Interviewer: The target is a bacterial HIT domain-containing protein.

Target sequence: MSAHEHVAANELAFAVRDANPVTPGHSLVIPRREVATWFEATPEEQVAIMALVTEVKDGLEAELHPDGWNVGINVGAAGGQTVFHLHVHLIPRFHGDSAQPGGDLRGPIPGRGHHPPAG

Starting minibinder sequence: SSEEEAEEFKATQFMAEIADALAVPISDDEQNAAARQIIEEFPDDMEAIDRGFAEYLVENYGEQPGFFERFRRFVEENPRFAFLREVLERNQ

Here is the predicted structure of the unmutated complex.
Amino acid sequence: MSAHEHVAANELAFAVRDANPVTPGHSLVIPRREVATWFEATPEEQVAIMALVTEVKDGLEAELHPDGWNVGINVGAAGGQTVFHLHVHLIPRFHGDSAQPGGDLRGPIPGRGHHPPAG
Amino acid sequence: SSEEEAEEFKATQFMAEIADALAVPISDDEQNAAARQIIEEFPDDMEAIDRGFAEYLVENYGEQPGFFERFRRFVEENPRFAFLREVLERNQ
């Protein structure tokens, strides 16, 4: 299975490998309808997206044996969204994969994450 | 098809990535309009789509100070986009 190809799909969503992966297997799960944010997706789309996240996760688990995961969504420019077609990040995590502290969902703003405050 | 959808999403990813790297003040509406037009012109040709958007940025934002230095750096830092070097050469 190529790292650059379509990974999976269901009725309302599809998945791809991220073009600039932060870890091996970093994938995006995307509704087929062009909708900008999670909060504009229908409940049916939200269910289909998360079902596909789980399906992709199971495949990556078998392939890469990660030690953990991040699942996350950037919403709006202030939240770091740069492509305004909703995409859910599925990021496999491996012990030691960050040379920096954190790498968790508390750390999108430097100095305010799980790690001790800078002072 | 899901393959076509994946390719379209990847084109949109490139457009956002290069616009950000070149520091162009393109709005989401302008970017989406350009994307639709370029994708319609070059369906299923990812390299042509990426080239078309790079040329769009040159035409509409190429007068910005430092634009071509940022573009050259983007190409140098992203070997997968080396083919865009010809856009630089044609427009300088």

Designer: All structures and binding effects here are computed, and would need experiments to confirm them.

Interviewer: What happens with D28→G?

Designer: D28, in the binder's second helix, rests against target F84. The variant is predicted to bind better and becomes the template, the design that further edits build on. Glycine only grazes F84, so the benefit may come from removing a charge beside an aromatic ring.

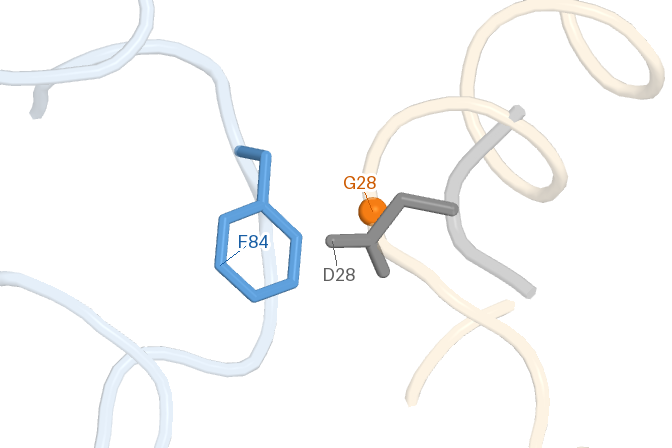
D28→G beside target F84, with the old side chain in gray, the new in orange and target residues in blue. Each close-up shows one of several predicted models, with close polar atoms joined by dashes; the text goes by what most predictions agree on, which may be fewer bonds.

Interviewer: And A16→L, in the first helix?

Designer: Binder A16 sits against target T82. Leucine ranks far worse, so alanine stays. The variant has no reliably predicted pose, but a plausible reading is that only a small side chain fits here.

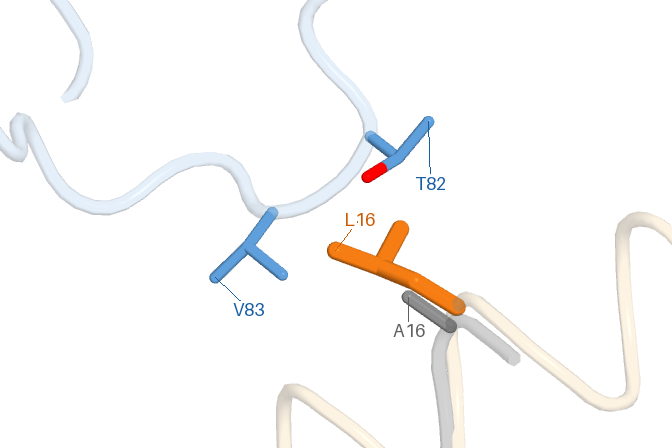
A16→L laid onto the template's pose, with target T82 and V83.

Interviewer: What about F14→E?

Designer: The binder's F14, also in the first helix, touches target A19. Predicted affinity is about the same, and the template is unchanged. Glutamate finds no lasting partner, and two hydrogen bonds disappear: binder E17 to target N20, and binder Q31 to the backbone of target T82. The contacts don't explain why this costs so little.

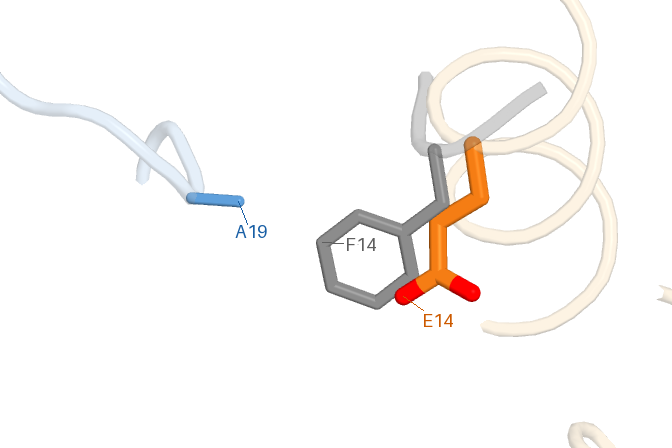
F14→E with target A19.

Interviewer: How does N32→I fare?

Designer: Binder N32, in the second helix, lies against target F84 and hydrogen-bonds to its backbone. The edit is a large predicted loss and is dropped. No dependable pose emerges, perhaps because isoleucine's branched, nonpolar side chain cannot supply that bond.

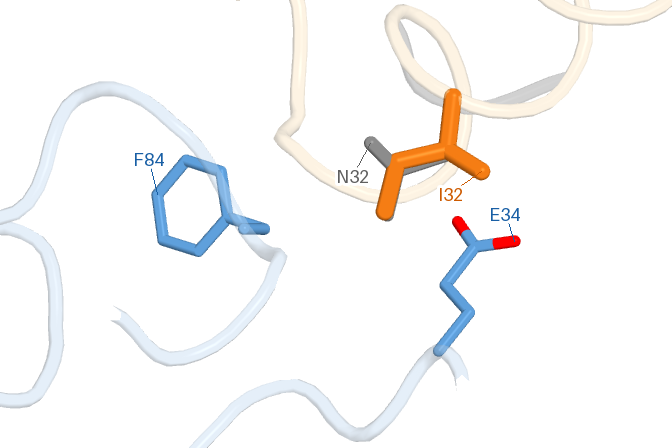
N32→I laid onto the template's pose, with target E34 and F84.

Interviewer: What does E5→H do?

Designer: The binder's E5, early in the first helix, contacts target F14 and forms a salt bridge with target R32. Histidine is predicted to bind more weakly, so glutamate remains. Both target residues are still touched, but the bridge is gone, which suggests the negative charge matters.

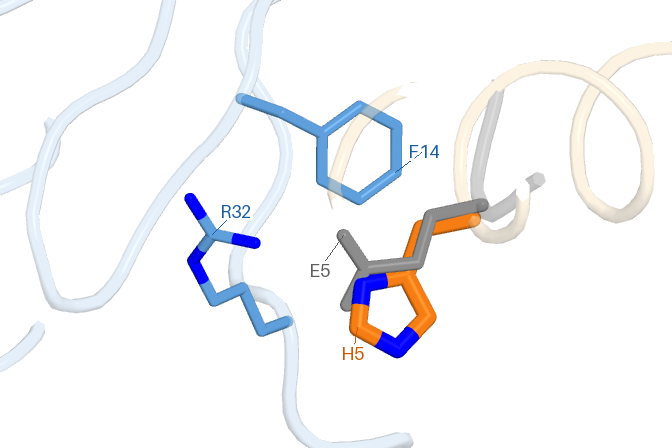
E5→H with target F14 and R32.

Interviewer: And E17→G?

Designer: From the first helix, binder E17 hydrogen-bonds to target N20. The variant ranks worse and is set aside. Glycine makes no stable contact, though binder N32 gains a hydrogen bond to target E34. Losing the N20 bond may hurt, as may glycine's tendency to loosen a helix.

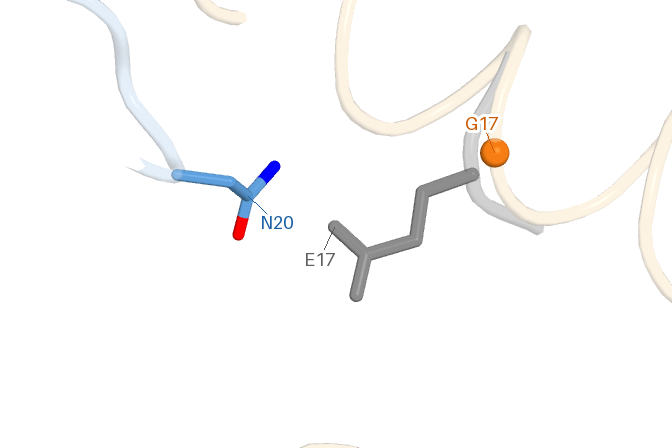
E17→G with target N20.

Interviewer: What comes of D20→Q?

Designer: Binder D20, further along that helix, has no consistent contact with the target. Predicted affinity is higher with glutamine, which joins the template. It settles against target T82, probably because the longer, neutral side chain reaches a surface that aspartate could not use.

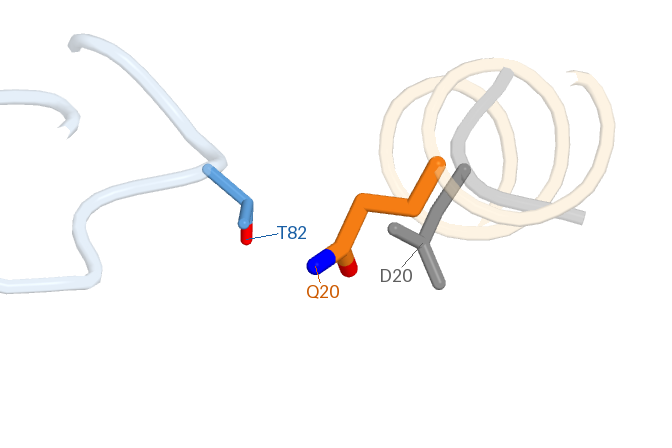
D20→Q with target T82.

Interviewer: How about F9→E?

Designer: Binder F9, in the first helix, nestles among target F14, L28, I30, V83, H85 and H87. Glutamate is predicted to bind far worse, and phenylalanine stays. There is no trustworthy pose to inspect, but burying a charge in this largely nonpolar pocket is likely to be costly.

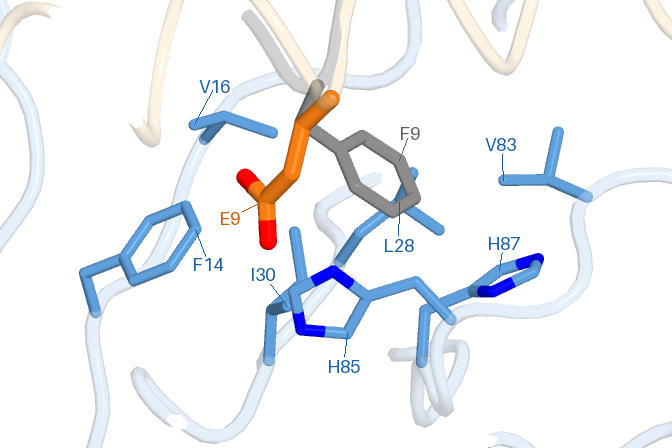
F9→E laid onto the template's pose, with target F14, V16, L28, I30, V83, H85 and H87.

Interviewer: And Q13→W, one turn along?

Designer: In the template, binder Q13 hydrogen-bonds to target D18. Tryptophan ranks far worse and is not kept. It contacts target H4, L28, V83 and H87, and binder S2 gains a hydrogen bond to target H6. However, the D18 bond goes, as does binder Q31's bond to the backbone of target T82. The bulky ring may shift how the binder sits.

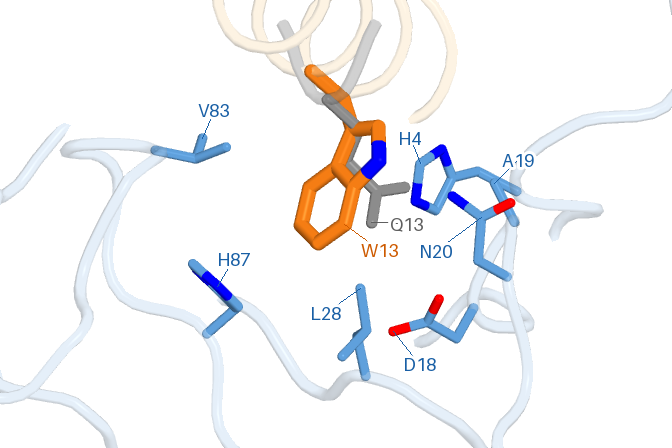
Q13→W with target H4, D18, L28, V83 and H87.

Interviewer: What happens with T12→R?

Designer: Binder T12, in the first helix, only brushes target V83. The edit is a predicted gain and enters the template. Arginine forms a salt bridge with target E34, so its reach and positive charge probably account for the difference.

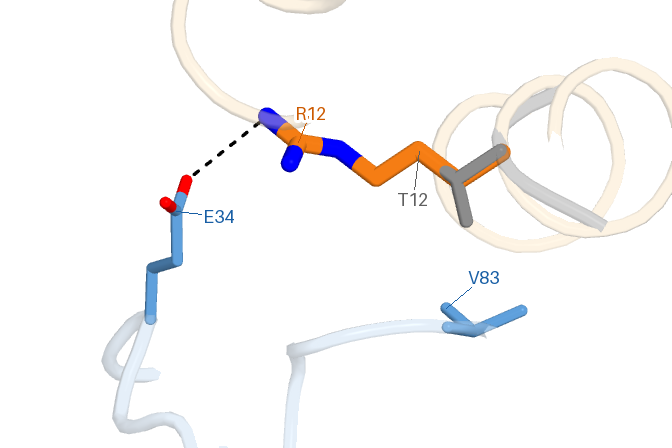
T12→R with target E34 and V83.

Interviewer: And K10→Q?

Designer: Binder K10, on the same helix, makes glancing contact with target M1 and E5. Predicted affinity is lower, so lysine is retained. Glutamine lies against target A3 and H4 and hydrogen-bonds to the A3 backbone, but that may not make up for losing a positive charge near target E5.

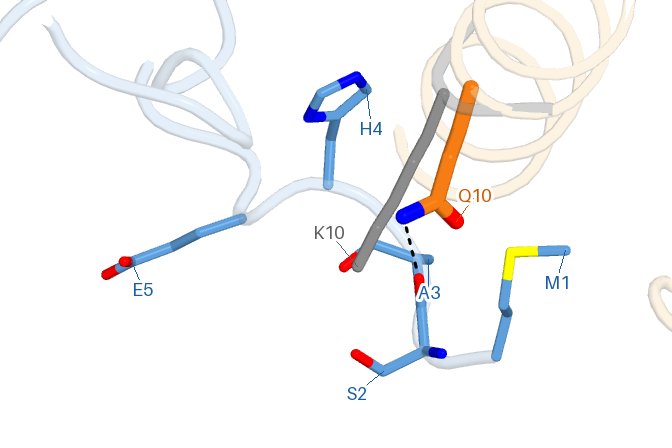
K10→Q with target M1, A3, H4 and E5.

Interviewer: What about R80→A?

Designer: R80 sits in a binder loop and lightly touches target N20. Alanine is predicted to bind worse and is left out. It has no regular target contact, and binder F14 loses its contact with target A19. Arginine may help position that edge of the interface indirectly.

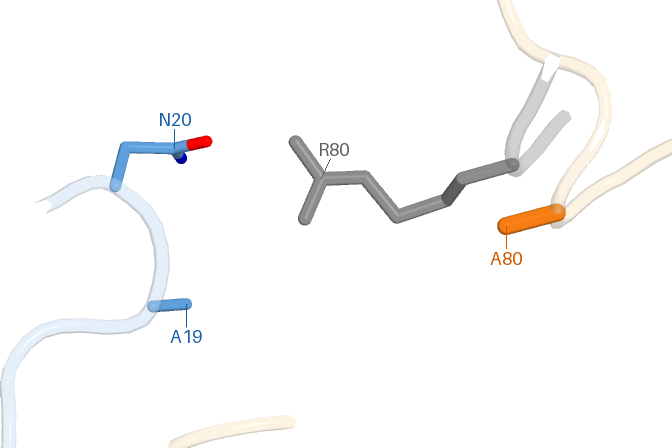
R80→A with target A19 and N20.

Interviewer: How does N32→Q compare with the template?

Designer: Binder N32 hydrogen-bonds to the backbone of target F84. Glutamine is predicted to bind far more weakly, so asparagine stays. The amide, now one carbon further out, bonds to target E34 instead. Together with the isoleucine result, this suggests the position needs a polar group at just the length that meets the F84 backbone.

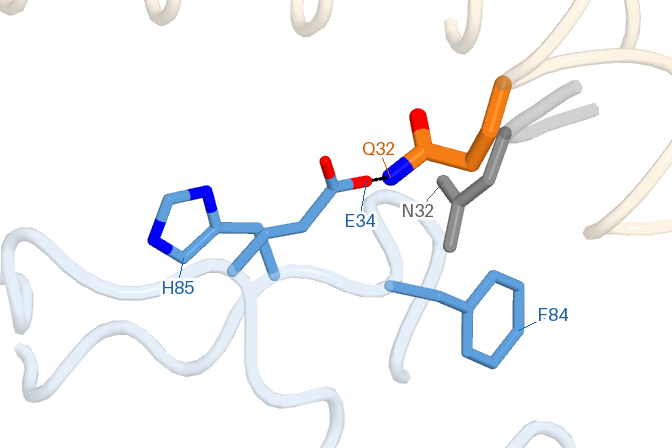
N32→Q with target E34, F84 and H85.

Interviewer: And R12→Y?

Designer: Binder R12 holds the salt bridge to target E34. Tyrosine ranks worse, and the template keeps arginine. The ring only skims target E34 and V83. Like threonine it is uncharged, which supports charge pairing as the useful feature here.

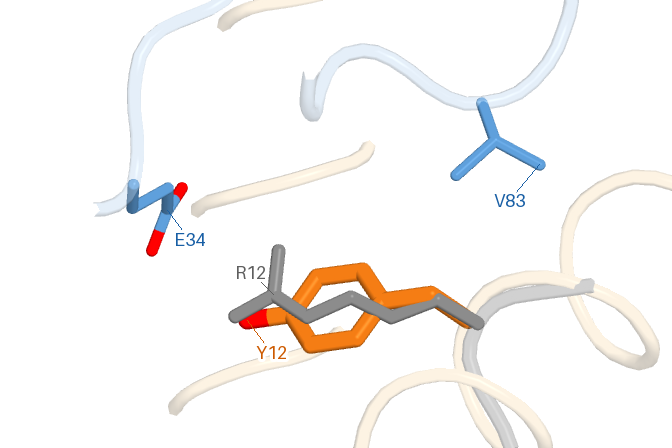
R12→Y with target E34 and V83.

Interviewer: What does E3→S do?

Designer: Binder E3, near the start of the first helix, has marginal contact with target H6. The variant ranks about the same and is not carried forward. Serine has no lasting target contact, and binder F14 comes away from target A19. Neither contact seems decisive.

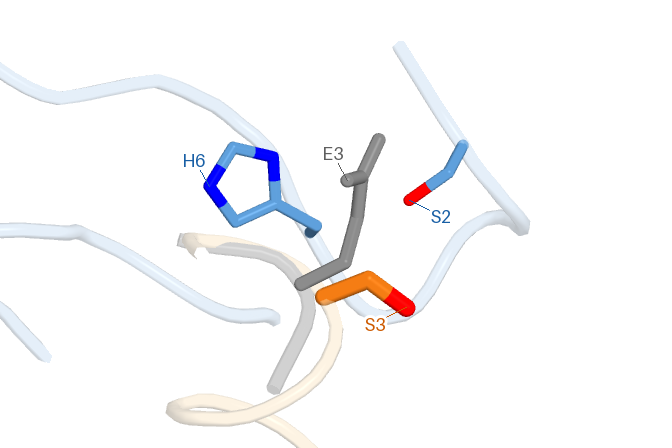
E3→S with target S2 and H6.

Interviewer: And E7→F?

Designer: Binder E7, in the first helix, lies against target M1. The variant is predicted to bind more tightly and becomes the template. Phenylalanine hardly touches M1, so the contacts don't account for the gain.

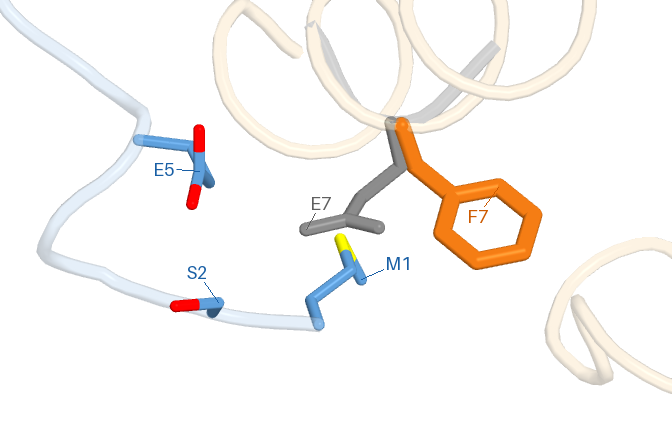
E7→F with target M1, S2 and E5.

Interviewer: Which design ranks best overall?

Designer: The one carrying E7→F/T12→R/D20→Q/D28→G. It ranks far better than the start, and its interface is predicted with confidence.

Its sequence is: SSEEEAFEFKARQFMAEIAQALAVPISGDEQNAAARQIIEEFPDDMEAIDRGFAEYLVENYGEQPGFFERFRRFVEENPRFAFLREVLERNQ

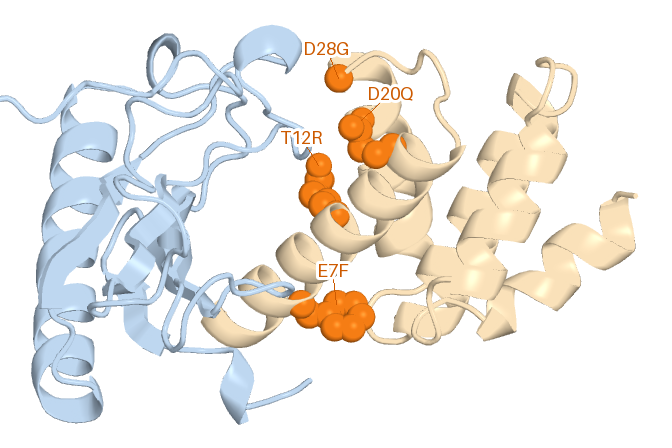
The whole final complex, with the target in pale blue, the binder in pale orange and side chains that differ from the start as orange spheres.

Interviewer: So what does this target want from a binder?

Designer: The predictions favor a first helix that sets F9 against target L28, I30, V83, H85 and H87, with a small A16 and a neutral Q20 against target T82. Around that core, they favor binder E5 paired with target R32, binder R12 with target E34, binder K10 with target E5, and a hydrogen bond from binder E17 to target N20.

On the second helix, they favor asparagine at 32 for its bond to the backbone of target F84, and glycine over aspartate at 28. Binder F7 and R80 are also preferred, for less clear reasons.

The changes to avoid most, by these predictions, are a negative charge at binder position 9, bulk at 13 or 16, and a longer or nonpolar side chain at 32. Extra contacts alone do not ensure higher predicted affinity, particularly when they replace a well-placed hydrogen bond or charge.